# Antibody Fv variants against Regulator of nucleoside diphosphate kinase

The target is Regulator of nucleoside diphosphate kinase: MPPSILVSSHDLARLEAMLESSALNNHPAAAALADELGRARVVPPDQIPGDVVTMHSRIECEDELHGERHTLTLVYPHEADVQHSRISVLAPVGTALLGLSVGQSIDWRAPGGRDLRLRVTAVHDQPEAAGDFRR

The starting Fv, with heavy (HC) and light (LC) chains each numbered sequentially: VH: QVQLQESGPGLVKPSQTLSLTCSFSGFSLSTNSVAVGWIRQPSGKGLEWLAHIYHDDDKWYNPSLKSRLTISKDTSKNQVSLKITSVTAADTAVYFCARIPTLGVMFLSWGQGTLVTVSS VL: DIQMTQSTSSLSASVGDRVTITCRASQSVKPYLNWYQQKPGKAVKLLIYWLSDLFSGVPSRFSGSGSGTDYTLTISSLQQEDFATYFCQQDKSEVLTFGQGTKLEIK

All structures and binding outcomes here are computed by a model, not measured.

## The light-chain contact surface

The first candidate changes LC lysine 92 to glutamate, in CDR-L3, where the lysine only grazes target Gly112. Computed binding goes up, making this the running best. LC Glu92 forms a salt bridge with target Arg109 and a backbone hydrogen bond with target Gly113. The charge reversal probably helps by complementing the arginine.

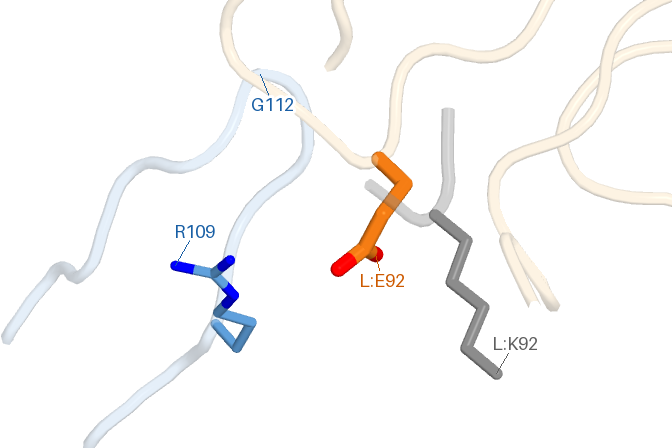
LC lysine 92 (gray) to glutamate (orange), with target Arg109 and Gly112 in blue. Throughout, dashed lines are the polar contacts of just the one model drawn; the discussion ignores those that don't recur across predictions.

Next comes LC aspartate 91 to phenylalanine. The aspartate rests against target Pro111, and its backbone hydrogen-bonds to that of target Gly112. The candidate is far inferior by the score and is dropped. The model cannot place this Fv reliably, perhaps because the ring is too bulky for such a close backbone approach.

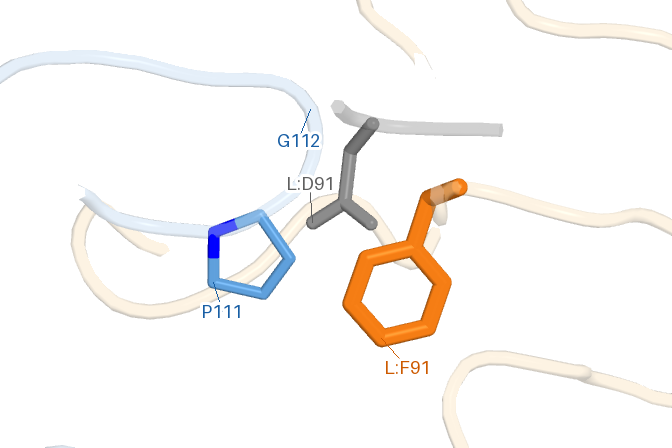
LC aspartate 91 to phenylalanine, beside target Pro111 and Gly112.

LC tyrosine 49 to histidine alters a framework residue that lies against target Val82 and hydrogen-bonds to its backbone. Computed binding goes down, so the tyrosine stays. Histidine keeps the contact but loses the bond, plausibly because it lacks the reach of the tyrosine hydroxyl.

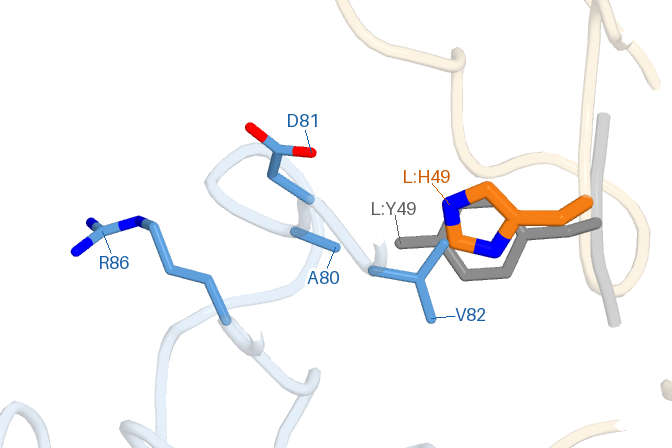
LC tyrosine 49 to histidine, near target Ala80, Asp81 and Val82.

## Around the target's Pro111 loop

One candidate pairs HC valine 105 to leucine with LC lysine 30 to glycine. The valine touches target Pro111, and the lysine target Pro28. The pair is predicted to be advantageous, and both enter the running best. HC Leu105 still meets target Pro111, while LC Gly30 has no stable contact. Either a better hydrophobic fit or removal of the lysine could be responsible.

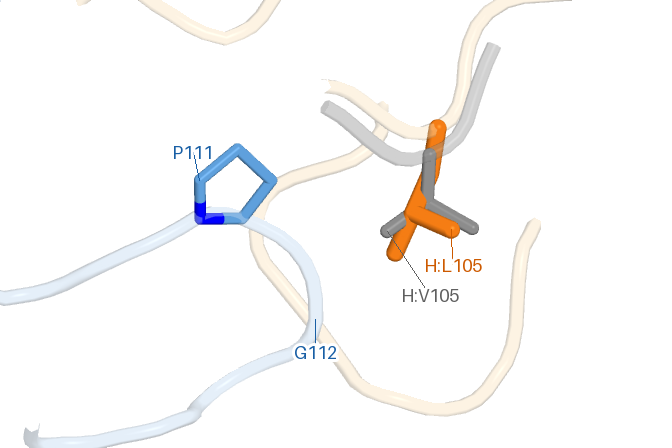
HC valine 105 to leucine, with target Pro111 and Gly112.

LC aspartate 91 to threonine revisits the residue beside target Pro111 and Gly112. This candidate is superior by the score and becomes the running best. Threonine retains the backbone bond to target Gly112 but gives up the proline contact. Taken with the phenylalanine result, this suggests that a compact, uncharged side chain suits this uncharged stretch of loop.

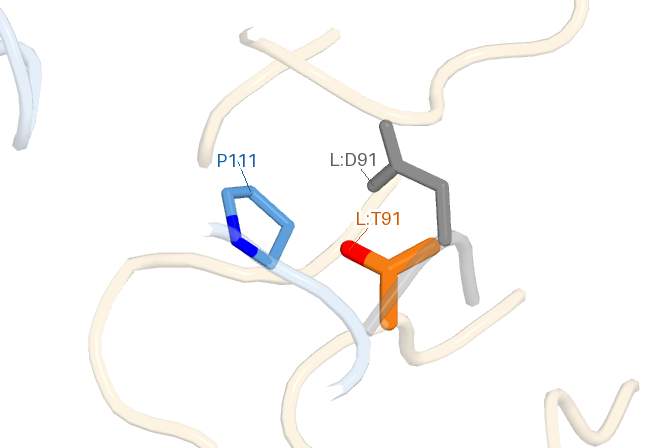
LC aspartate 91 to threonine, next to target Pro111.

## The heavy chain and the target's strands

In CDR-H2, HC tryptophan 60 to tyrosine replaces a ring that leans on target Arg114. The substitution is predicted to be damaging and is not kept. Tyrosine makes only faint contact with the arginine, so the broader indole probably offers a better surface for that cationic side chain.

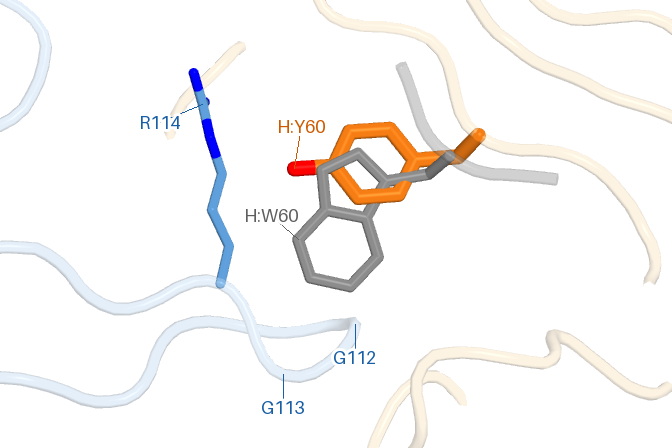
HC tryptophan 60 to tyrosine, with target Gly112, Gly113 and Arg114.

HC leucine 103 to alanine shortens a CDR-H3 residue that contacts target His70 in the running best. Computed binding falls sharply, and leucine is retained. No reliable binding arrangement emerges for the alanine variant. The leucine likely anchors the loop in a largely hydrophobic patch, where it also touches target Val93 and Trp108 in the starting design.

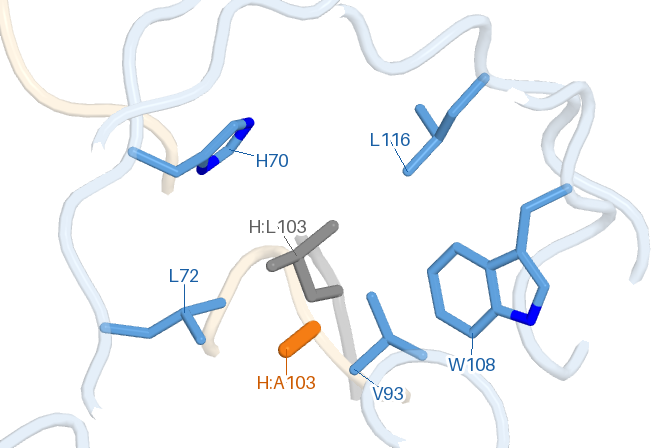
HC leucine 103 to alanine, among target His70, Leu72, Val93 and Trp108.

Another candidate combines HC histidine 55 to asparagine with HC leucine 103 to phenylalanine. The histidine touches target Glu68 and hydrogen-bonds to the backbone of target His66, while the leucine meets target His70. By the model, this Fv is much less likely to bind, and neither substitution is kept. HC Phe103 reaches widely, to target His70, Leu72, Val93, Trp108, Leu116 and Leu118. HC Asn55 bonds to target Glu68 instead of His66, and HC Thr102 loses its hold on that glutamate. Disturbed polar contacts may outweigh the added packing, though the blame cannot be assigned to either substitution alone.

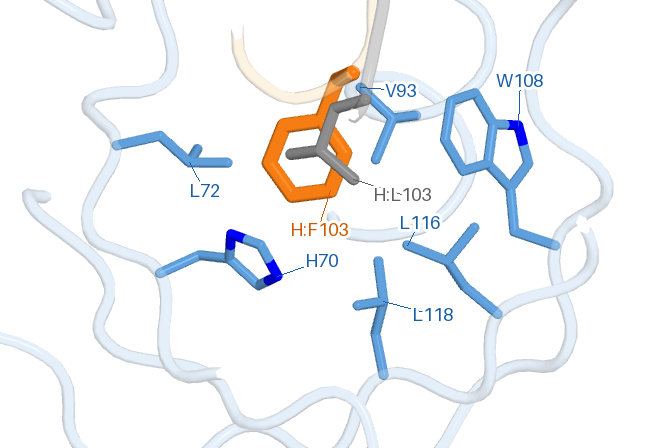
HC leucine 103 to phenylalanine, among target His70, Leu72, Val93, Trp108, Leu116 and Leu118.

HC leucine 103 to methionine arrives with LC tyrosine 49 to glutamate, replacing the partners of target His70 and Val82, respectively. The result is far inferior by the score, leaving the running best unchanged. Methionine touches target His70, Val93, Trp108 and Leu118, but glutamate hardly reaches target Val82 and makes no bond to its backbone. Losing the tyrosine is a plausible cost, given the histidine result at that position, although methionine may contribute.

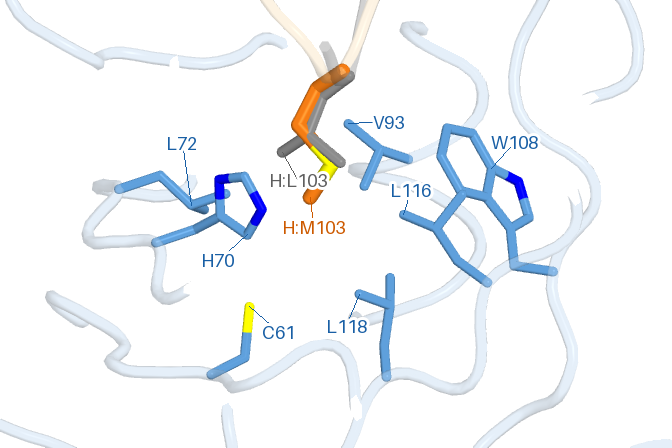
HC leucine 103 to methionine, with target His70, Val93, Trp108 and Leu118.

## The target's His27 loop and Glu68 strand

LC glycine 30 to arginine puts a long cationic side chain back where glycine only brushes target Pro28. Computed binding goes down, and glycine stays. Arginine settles against that proline, but LC Trp50 loses contact with target Pro92. A long, positive residue may be unwelcome here, which would also fit the earlier candidate that removes the lysine.

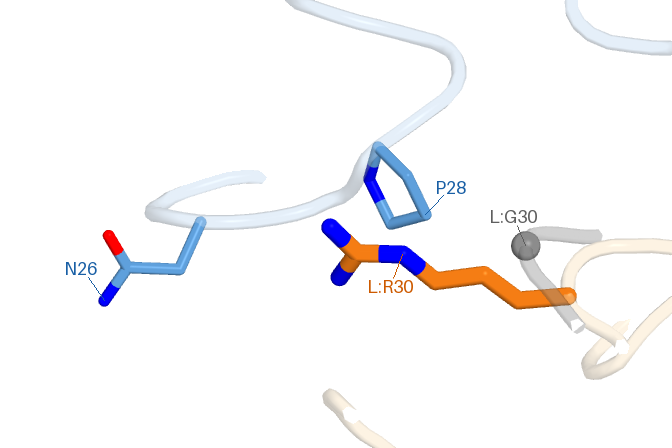
LC glycine 30 to arginine, near target Asn26 and Pro28.

HC threonine 102 to serine is tested with LC glutamate 94 to serine. The threonine touches and hydrogen-bonds to target Glu68, whereas the LC glutamate only skims target Gly112 and Gly113. The pair is predicted to be strongly damaging and is set aside. HC Ser102 loses the bond and just grazes target His70, LC Ser94 remains peripheral, and HC His55 loses its bond to target His66. A weakened heavy-chain polar network is a possible cause, but the two substitutions are not tested separately.

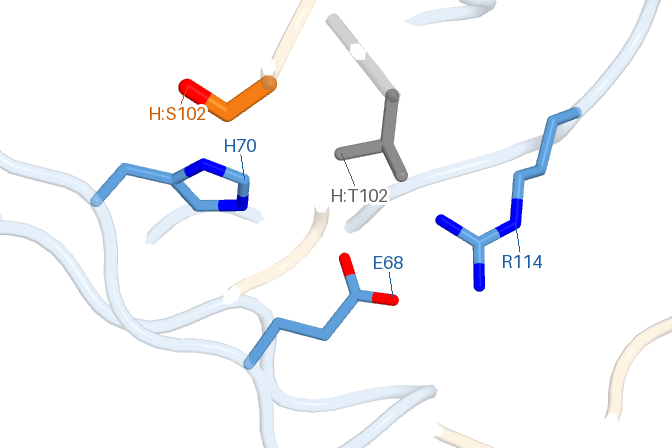
HC threonine 102 to serine, with target Glu68, His70 and Arg114.

In CDR-L2, LC leucine 51 to tyrosine changes a residue lying against target His27 and Pro28. The substitution is predicted to be tolerated, with about the same score, and the running best keeps leucine. Tyrosine adds a hydrogen bond to target His27 but leaves Pro28, an exchange that may roughly cancel out.

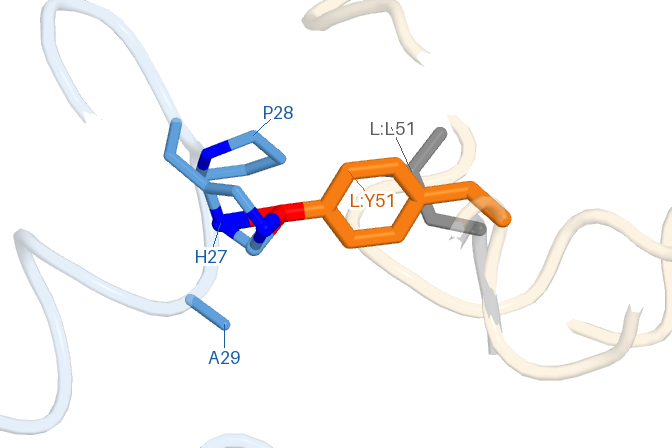
LC leucine 51 to tyrosine, beside target His27, Pro28 and Ala29.

## Around target Val82

LC tyrosine 49 to proline replaces the side chain that covers target Val82 and bonds to its backbone. The model finds this candidate far less likely to bind, and it is discarded. Proline scarcely contacts the valine and cannot donate the hydrogen bond. Every replacement tried here loses that bond, suggesting that the tyrosine's reach and hydroxyl matter.

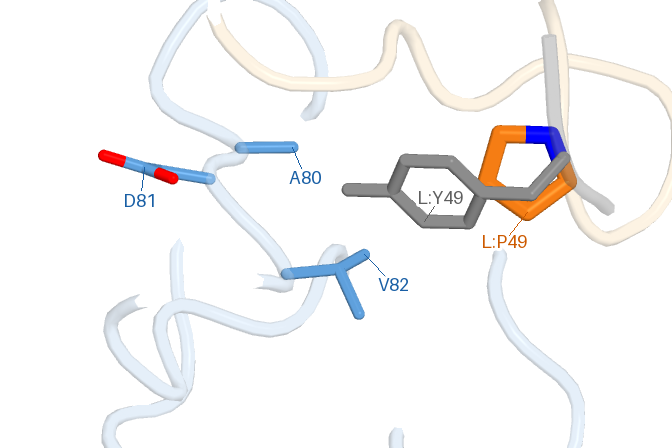
LC tyrosine 49 to proline, near target Ala80, Asp81 and Val82.

HC proline 101 to phenylalanine is paired with LC serine 93 to asparagine. The proline has no persistent target contact, and the serine lightly brushes target Gly112. Computed binding goes up, and both substitutions are carried forward. HC Phe101 sits against target Val82 and Ile87, while LC Asn93 has only marginal contact with target Gly112 and Gly113. The new hydrophobic packing is a plausible explanation, but no candidate isolates it from the asparagine's effect.

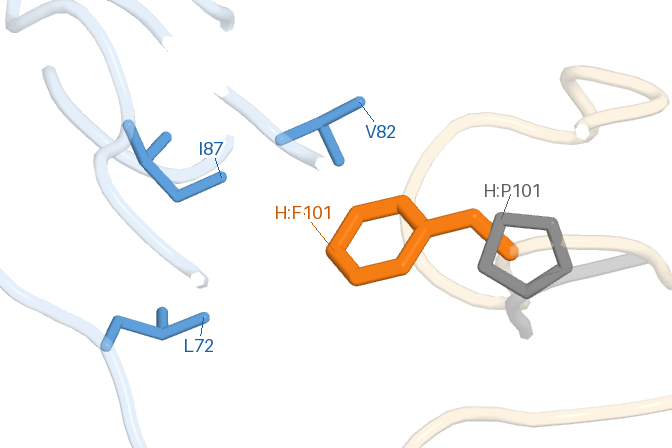
HC proline 101 to phenylalanine, with target Leu72, Val82 and Ile87.

## The whole interface

That last candidate is the overall best, far superior to the start by the score. It carries HC Phe101 and Leu105, together with LC Gly30, Thr91, Glu92 and Asn93.

Its sequence is: VH: QVQLQESGPGLVKPSQTLSLTCSFSGFSLSTNSVAVGWIRQPSGKGLEWLAHIYHDDDKWYNPSLKSRLTISKDTSKNQVSLKITSVTAADTAVYFCARIFTLGLMFLSWGQGTLVTVSS VL: DIQMTQSTSSLSASVGDRVTITCRASQSVGPYLNWYQQKPGKAVKLLIYWLSDLFSGVPSRFSGSGSGTDYTLTISSLQQEDFATYFCQQTENEVLTFGQGTKLEIK

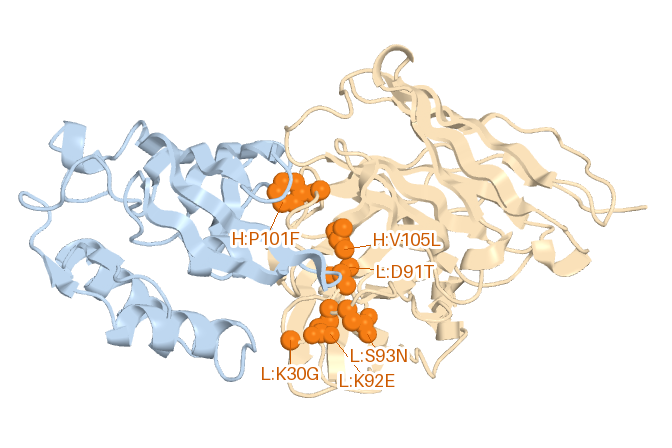
The final complex, with the target pale blue, the binder pale orange and side chains that differ from the start as orange spheres.

On the heavy chain, the predictions favor leucine at 103 against target His70 and Leu72, and the broad tryptophan ring at 60 against target Arg114, which also forms salt bridges with HC Asp56 and Asp58. With evidence only from paired substitutions, they also favor hydrophobic HC Phe101 near target Val82 and Ile87, HC Leu105 at target Pro111, and the hydrogen bonds of HC His55 and Thr102 to target His66 and Glu68.

On the light chain, they favor tyrosine at 49 to reach the backbone of target Val82, a small neutral residue at 91 beside target Gly112, and an acidic one at 92 facing target Arg109. They argue against a bulky ring at LC 91, arginine at LC 30, and trimming HC Leu103 or LC Tyr49. Extra contact alone is a poor guide, since both candidates with wider packing at HC 103, each carrying a second substitution, are predicted to bind far less well.